The binder covered a patch of CobE, a cobalamin biosynthesis protein from Pseudomonas, where a short helix exposes proline, valine, tyrosine and alanine beside more polar loops and strands. All structures were computer models, and all effects on binding were predicted from them rather than measured.

Target sequence: MTPPPTPQTLVAGLGCRRGCSAEELLTLMNESLNHAGIALSAIRALASIDSKRDEPGLIQLAQQLKLPFEVFSAQQLAVFAPRLSHQSPVSYAHTGCFGVAESAALALCERVTGQRATLRVTRQTSDNATFALATGL

Starting minibinder, 86 residues: VVYELEDGIIVTEEEFEEGKRIFDELMKKMGNDLEKLHEIGMLFYERVKKYPNEQRRRYLRAFYFYIYLKYGITFEDLLKKYKDDV

Computed backbone of the complex, before any changes:
């Protein structure tokens, strides 16, 4: 008898401009997940950078989805730079990391699983938000 | 002596002057072409990559401050233009 496969852990990373609505965030997530064939209910947690700890749209989104919302410092996220699909110098100048959504997804997924994470959905954008999805084994 | 940039980021005079020399070199090499700002920004990052991460960020903020001084384009304008900020 083979052991059951390890469940995939899916973690969403989010970035947004100040004042981005929970509606825009949720729309971006749903569109991105639908394109990838992933159910919203499969998402275990939301992550962002610590400057967004009190961003109302992200807090409202986490409450609506009944998901934990965790944040990381720029220093914690910066180590993921070589593993990003896209590196933005303006994002780095602004935040201290090259991509908030992808870095935060990888960081939280590794925290939760204790294993190396990979990007399941690379950075997706709307007018005021970014989304990425990480998975770990 | 230190310089305070937009958003309260503080750089030393040495950091500011070194960054300015690198900025001038790269802008000239790339024809002072604002359409190449992303590429120039990544080349600038490679020149300061040897420093610790927090110091590298200071250099990159200074890079966009030099853009402001030279062209009048604010960091806020650039943040609005690019969708992958925080």
């Amino acid at each position: 008898m083979t052991p059951p496969p390890t469940p995939q852990t899916l973690v969403a990373g989010l970035g947004c401009r100040r004042g981005c609505s929970a509606e825009e965030l949720l729309t971006l997530m749903n569109e991105s997940l639908n394109h990838a064939g992933i159910a919203l209910s499969a998402i275990r947690a939301l992550a962002s950078i610590d400057s967004k700890r009190d961003e109302p749209g992200l807090i409202q989104l986490a409450q609506q989805l009944k998901l934990p919302f965790e944040v990381f410092s720029a220093q914690q996220l910066a180590v993921f730079a070589p593993r990003l699909s896209h590196q933005s110098p303006v994002s780095y100048a602004h935040t201290g990391c090259f991509g908030v959504a992808e870095s935060a997804a990888l960081a939280l997924c590794e925290r939760v699983t204790g294993q190396r994470a990979t990007l399941r959905v690379t950075r997706q954008t709307s007018d005021n938000a970014t989304f990425a999805l990480a998975t770990g084994l | 002596v230190v310089y305070e940039l937009e958003d309260g980021i503080i750089v030393t005079e040495e950091e500011f002057e070194e960054g300015k020399r690198i900025f001038d070199e790269l802008m000239k090499k790339m024809g002072n072409d604002l359409e190449k700002l992303h590429e120039i920004g990544m080349l600038f990052y490679e020149r300061v990559k040897k420093y610790p991460n927090e110091q590298r960020r200071r250099y990159l903020r200074a890079f966009y401050f030099y853009i402001y001084l030279k062209y009048g384009i604010t960091f806020e304008d650039l943040l609005k233009k690019y969708k992958d900020d925080v």

The binder's second, third and fourth helices gathered around the target helix spanning Pro89 to Thr95, while its C-terminal tail lay near target Arg17, Arg123 and Asp127. Each trial altered the running best, initially the starting design, and substitutions were carried forward only where stated.

## Trial 1: R61D

Binder Arg61, in the third helix, rested against target Ala93. With R61D, predicted affinity fell sharply. No reliable binding arrangement emerged, so the cause is uncertain, but aspartate both reverses the charge and removes the long aliphatic stem that probably covered the alanine.

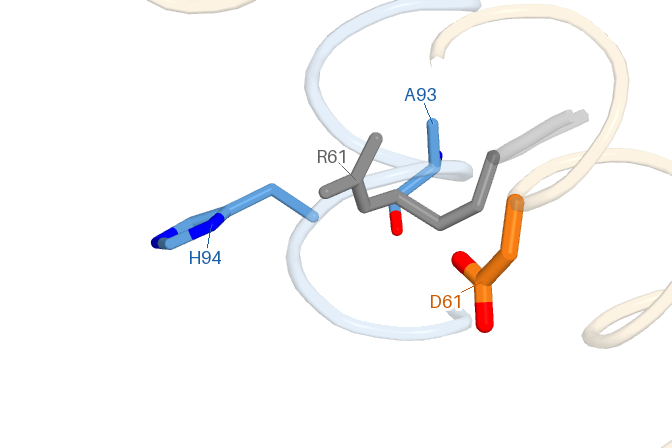
R61D overlaid on the earlier design's pose, with the old side chain gray, the new one orange, and target Ala93 and His94 blue. Only one of the repeated predictions is pictured each time, with dashes for its possible hydrogen bonds; the text goes by what most predictions agree on, which may be fewer bonds.

## Trial 2: Y64Q

Binder Tyr64, also in the third helix, touched target Pro89, Val90 and Ala93 and hydrogen-bonded to the Val90 backbone. Y64Q ranked far lower, and the variant could not be placed with confidence. Glutamine can form hydrogen bonds, but probably could not replace a broad ring against these nonpolar residues.

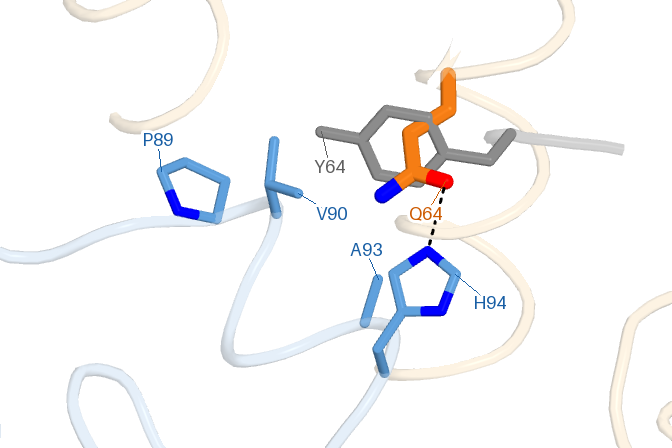
Y64Q beside target Pro89, Val90, Ala93 and His94.

## Trial 3: D85N/V86D

In the binder's tail, Asp85 formed a salt bridge with target Arg17, while Val86 only grazed the surface. D85N/V86D was predicted to strengthen binding and became the running best.

Asn85 hydrogen-bonded to target Arg17, Thr130 and the backbones of Cys16, Ser126 and Asp127. Asp86 bonded to target Ser91 and, through its backbone, Lys52. This wider polar network plausibly outweighed the lost salt bridge, though neither substitution was tested alone.

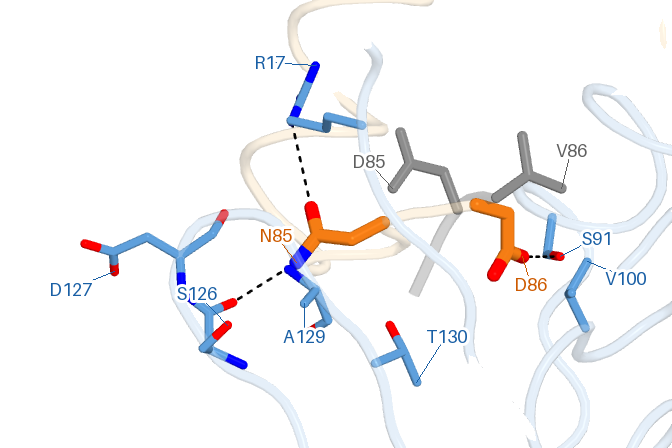
D85N/V86D among target Arg17, Ser91, Val100, Ser126, Asp127, Ala129 and Thr130.

## Trial 4: R57T

From the third helix, binder Arg57 lay across target Tyr92, Thr95 and Gly96 and hydrogen-bonded to the backbones of Ala93 and His94. R57T came out behind in the prediction. Threonine reached only target Ala93, suggesting that it was too small to cover this end of the target helix.

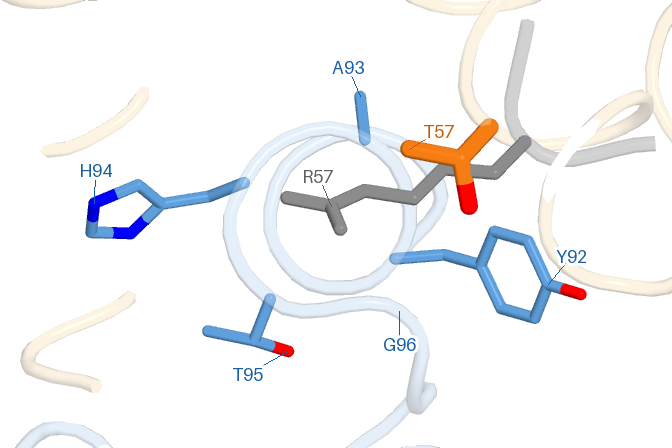
R57T with target residues Tyr92 through Gly96.

## Trial 5: H38N

Binder His38, in the second helix, leaned on target Pro89. The modelled interaction got stronger with H38N, which joined the running best. Asparagine kept the proline contact and added hydrogen bonds to target His86 and the Gln87 backbone. Its compact amide, both a donor and an acceptor, apparently fitted this polar loop better than the ring had.

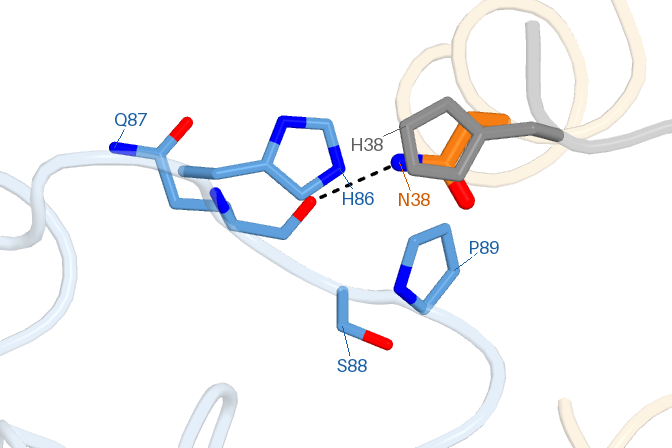
H38N near target His86, Gln87, Ser88 and Pro89.

## Trial 6: G41A

Binder Gly41, in the second helix, scarcely reached target Pro89. G41A left predicted affinity essentially unchanged and was not kept. The added methyl group did meet the proline, but such a small gain in buried surface may have counted for little.

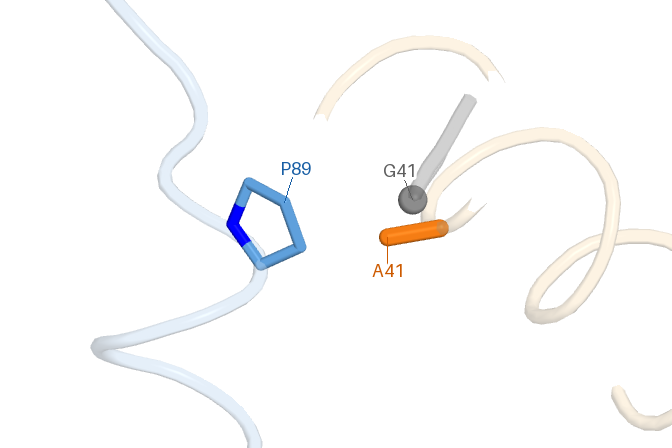
G41A facing target Pro89.

## Trial 7: Y45H/D84G

Binder Tyr45, in the second helix, contacted target Tyr92 and Phe98, and the tail's Asp84 hydrogen-bonded to target His94 and the Ser91 backbone. Y45H/D84G was predicted to weaken binding greatly.

Histidine retained both aromatic partners, whereas glycine made no lasting contact. A looser tail is a plausible cause, although the smaller ring at position 45 may also have contributed.

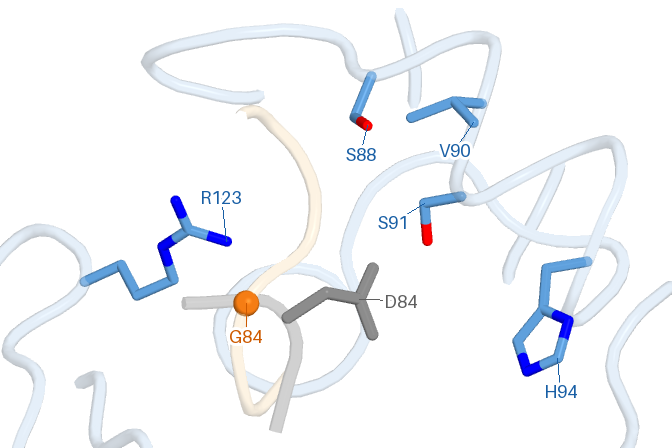
D84G with target Ser88, Val90, Ser91, His94 and Arg123.

## Trial 8: N38F/L79M

Binder Asn38 hydrogen-bonded to target His86 and Gln87, while Leu79, in the binder's fourth helix, sat against target Val90 and His94. N38F/L79M came out far behind in the prediction.

Phenylalanine touched target His86, Ser88 and Pro89 without hydrogen bonding, and methionine kept only Val90. Either loss could have mattered, since a ring cannot satisfy the polar groups an amide did, and methionine is more flexible than leucine.

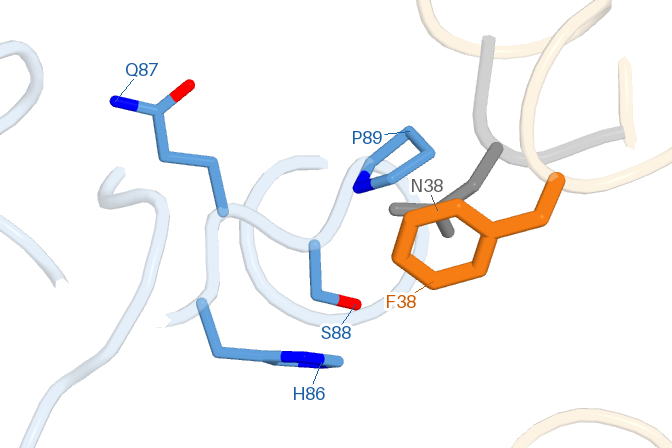
N38F beside target residues His86 through Pro89.

## Trial 9: R57N/K83E

Binder Arg57 bonded to the backbones of target Ala93 and His94. In the tail, Lys83 touched target Thr125 and made a backbone hydrogen bond to target Arg123. Predicted affinity fell steeply with R57N/K83E.

Asn57 merely brushed target Tyr92, and Glu83 found no steady partner. Shorter reach at 57 or a negative charge near target Asp127 might explain the result.

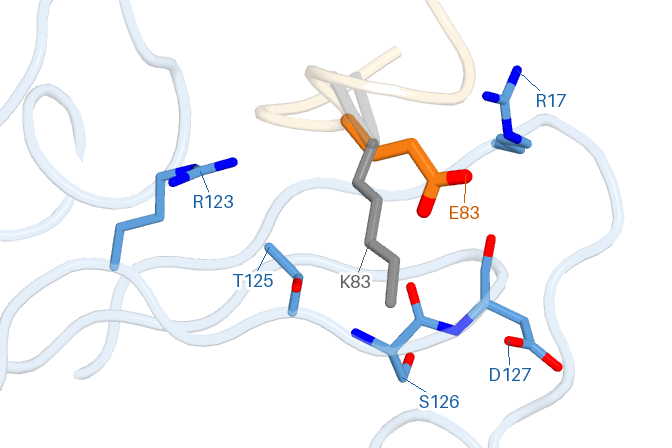
K83E near target Arg17, Arg123, Thr125, Ser126 and Asp127.

## Trial 10: L60I/Y64F

In the third helix, binder Leu60 nestled against target Tyr92 and Ala93, and binder Tyr64 hydrogen-bonded to the target's Val90 backbone. L60I/Y64F ranked lower.

Both new side chains kept their packing partners, but phenylalanine lacked the hydroxyl for that bond. This was a likely cost, though it cannot be separated from isoleucine's different branching.

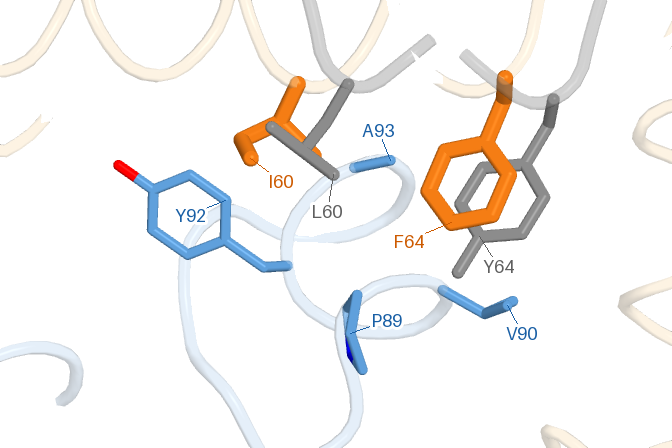
L60I/Y64F against target Pro89, Val90, Tyr92 and Ala93.

## Trial 11: N38V

Binder Asn38 touched target Pro89 while bonding to His86 and Gln87. With N38V, the modelled interaction got much weaker. No trustworthy complex was obtained, but valine's inability to form side-chain hydrogen bonds and its modest helix preference are possible reasons.

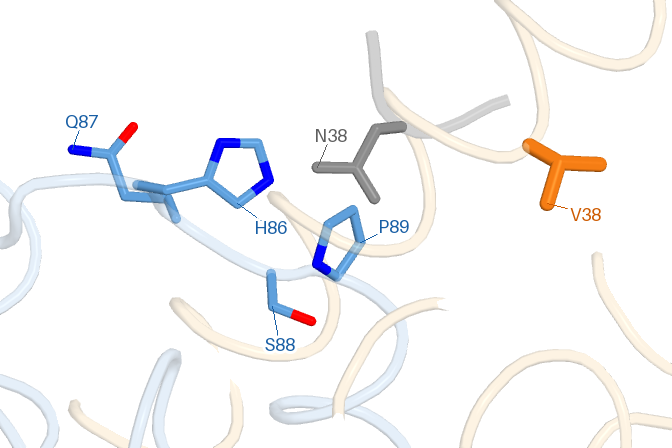
N38V overlaid on the earlier design's pose, with target residues His86 through Pro89.

## Trial 12: L60F/K83R

Binder Leu60 contacted target Tyr92 and Ala93, and binder Lys83 engaged target Arg123 and Thr125. L60F/K83R was predicted to weaken binding.

Phenylalanine extended to target Pro89, but arginine hardly met lysine's former partners, and binder Asp84 lost its bonds to target Ser91 and His94. The tail may have been disturbed despite its unchanged charge, or the larger ring may have shifted the fit.

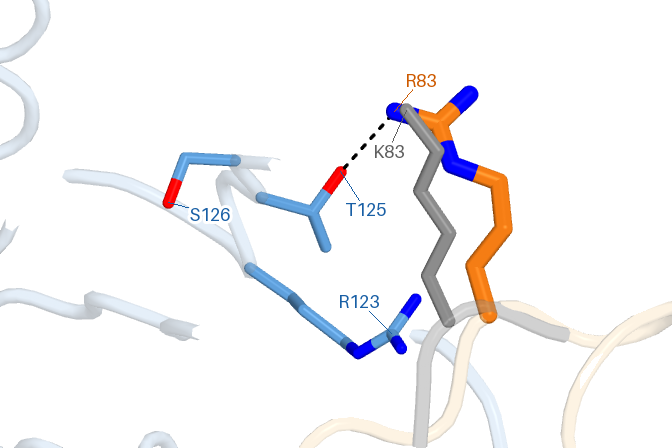
K83R alongside target Arg123, Thr125 and Ser126.

## Trial 13: L60F/Y82W

Binder Leu60 lay on target Tyr92 and Ala93, while the fourth helix's Tyr82 touched target Val90 and bonded through its backbone to Arg123. L60F/Y82W came out behind in the prediction.

Phe60 again reached target Pro89, and tryptophan added contact with target His86 and a hydrogen bond to Ser88. These gains do not explain the outcome. Both trials containing L60F lost the bond from binder Asp84 to target Ser91, hinting that bulk at 60 unsettled the interface.

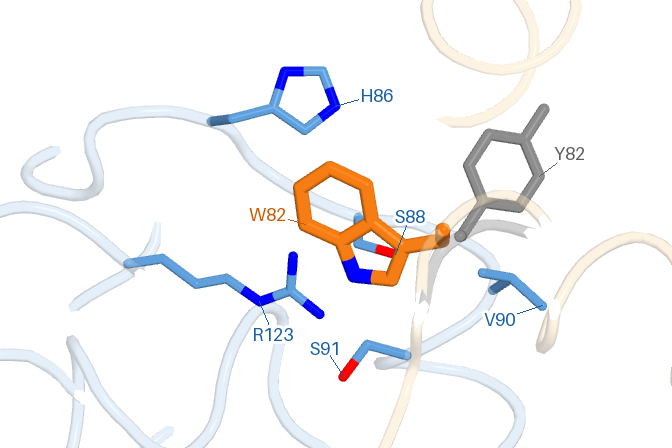
Y82W among target His86, Ser88, Val90, Ser91 and Arg123.

## Trial 14: R56L

Binder Arg56, in the third helix, flanked target Tyr92. R56L ranked much lower. Leucine still touched that tyrosine, but binder Tyr45 no longer did, and binder Asn85 lost a hydrogen bond to target Arg17. Arginine may have helped organize the packing around the ring, which can also attract a positive charge.

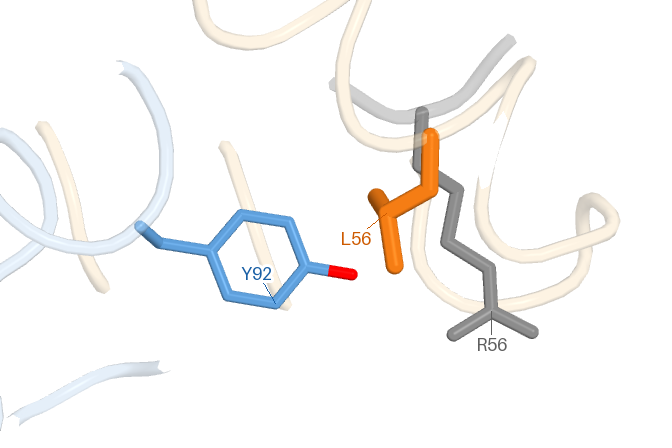
R56L next to target Tyr92.

## Trial 15: L60A

Binder Leu60 covered target Tyr92 and Ala93. Trimming it with L60A made predicted affinity fall a long way. Alanine remained near both, but binder Arg56 lost contact with Tyr92. A methyl group probably left this nonpolar site underfilled, even with the same neighbours.

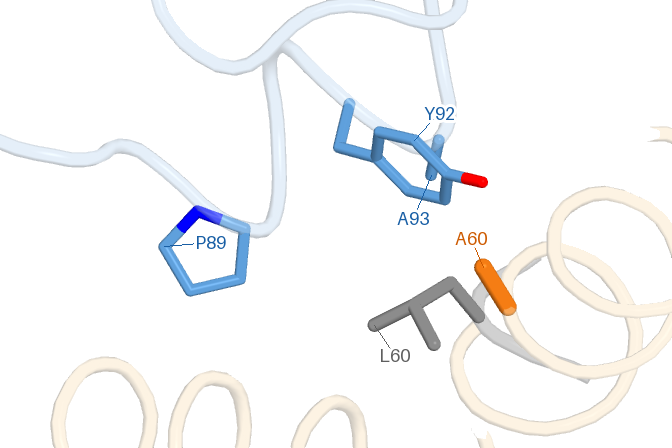
L60A opposite target Pro89, Tyr92 and Ala93.

## Trial 16: R57I/L79K

Binder Arg57 hydrogen-bonded to the backbones of target Ala93 and His94, and binder Leu79 touched target Val90 and His94. Predicted affinity rose with R57I/L79K, making it the running best.

Isoleucine gave up those bonds and settled against target Tyr92 and Gly96, while lysine kept the His94 contact. In the tail, Asp84 and Asp86 gained hydrogen bonds to target Arg17 and Ser91, respectively. Nonpolar packing at 57 may have compensated, and lysine may have steadied the acidic tail, but the credit belongs to the pair.

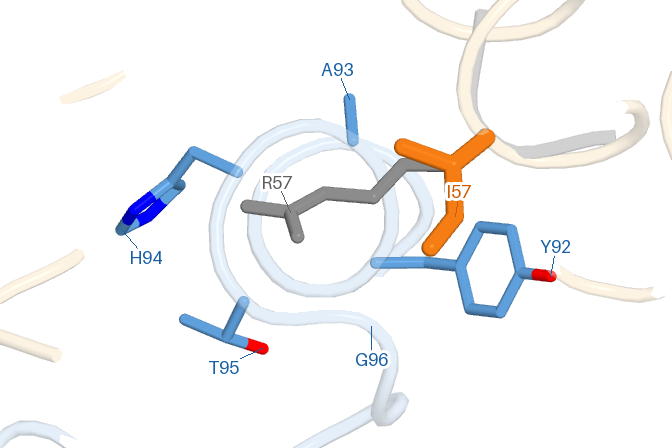
R57I with target residues Tyr92 through Gly96.

## Trial 17: N85Q

Binder Asn85 paired its backbone with those of target Cys16 and Arg17, and its side chain bonded to Arg17, Ser126 and Ala129. The modelled interaction got weaker with N85Q.

Glutamine bonded to the backbones of target Ser126 and Asp127, but the backbone pairing disappeared, as did a salt bridge from binder Glu76 to target Arg17. The extra methylene probably pushed the tail out of register.

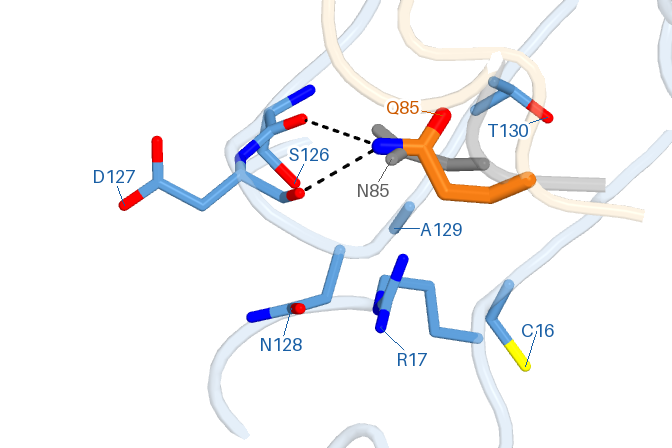
N85Q amid target Cys16, Arg17 and Ser126 through Thr130.

## Trial 18: N38S

Binder Asn38 now hydrogen-bonded to target His86 and rested on Pro89. N38S ranked lower. Serine only skimmed both residues, suggesting that polarity without sufficient reach was not enough here.

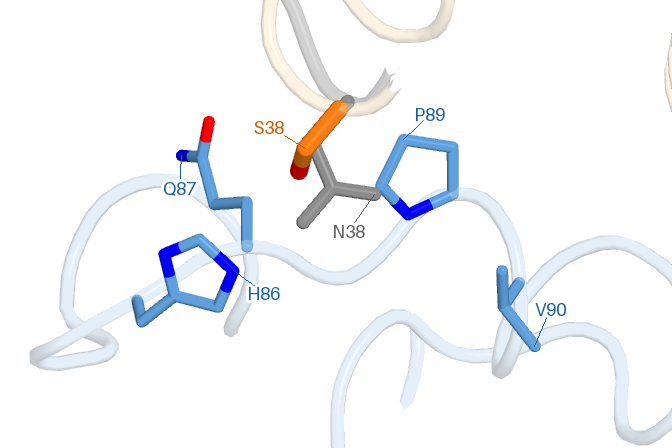
N38S near target His86, Gln87, Pro89 and Val90.

## The overall best

The best design carried H38N/R57I/L79K/D85N/V86D. It ranked far higher than the start, and its interface was predicted with confidence.

Final sequence: VVYELEDGIIVTEEEFEEGKRIFDELMKKMGNDLEKLNEIGMLFYERVKKYPNEQRIRYLRAFYFYIYLKYGITFEDLKKKYKDND

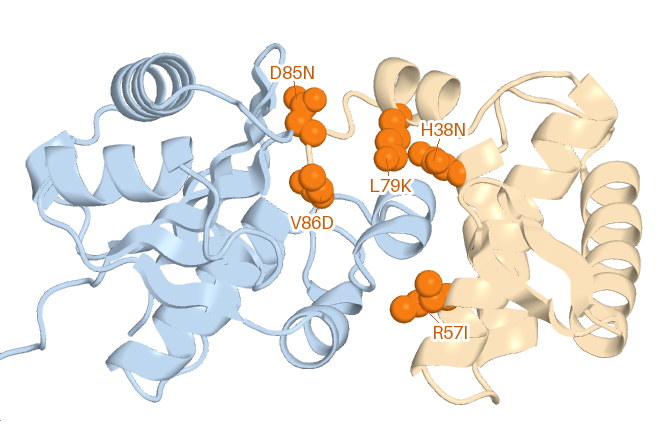
The final complex, with the target pale blue, the binder pale orange and side chains that differ from the start as orange spheres.

## What CobE wants from a binder

The predictions favored a close-fitting cover for the target helix: binder Tyr64, with ring and hydroxyl, at target Pro89 and Val90, and a medium-sized Leu60 at target Tyr92 and Ala93, flanked by the binder's long Arg56 and Arg61. Binder Met42, Tyr45 and Phe75 completed the packing, though none was tested alone. Nonpolar Ile57 was favored together with Lys79.

At the polar edges, the predictions preferred hydrogen-bonding side chains of matched length: binder Asn38 beside target His86, and a tail of Lys83, Asp84, Asn85 and Asp86 engaging the target's backbone and side chains.

They disfavored shrinking binder position 60, removing the ring at 64, and placing leucine at 56, small polar residues at 57, aspartate at 61, nonpolar or shorter residues at 38, or a longer amide at 85. Pairs that introduced bulkier rings also fell behind, so added contacts alone were a poor guide to predicted affinity.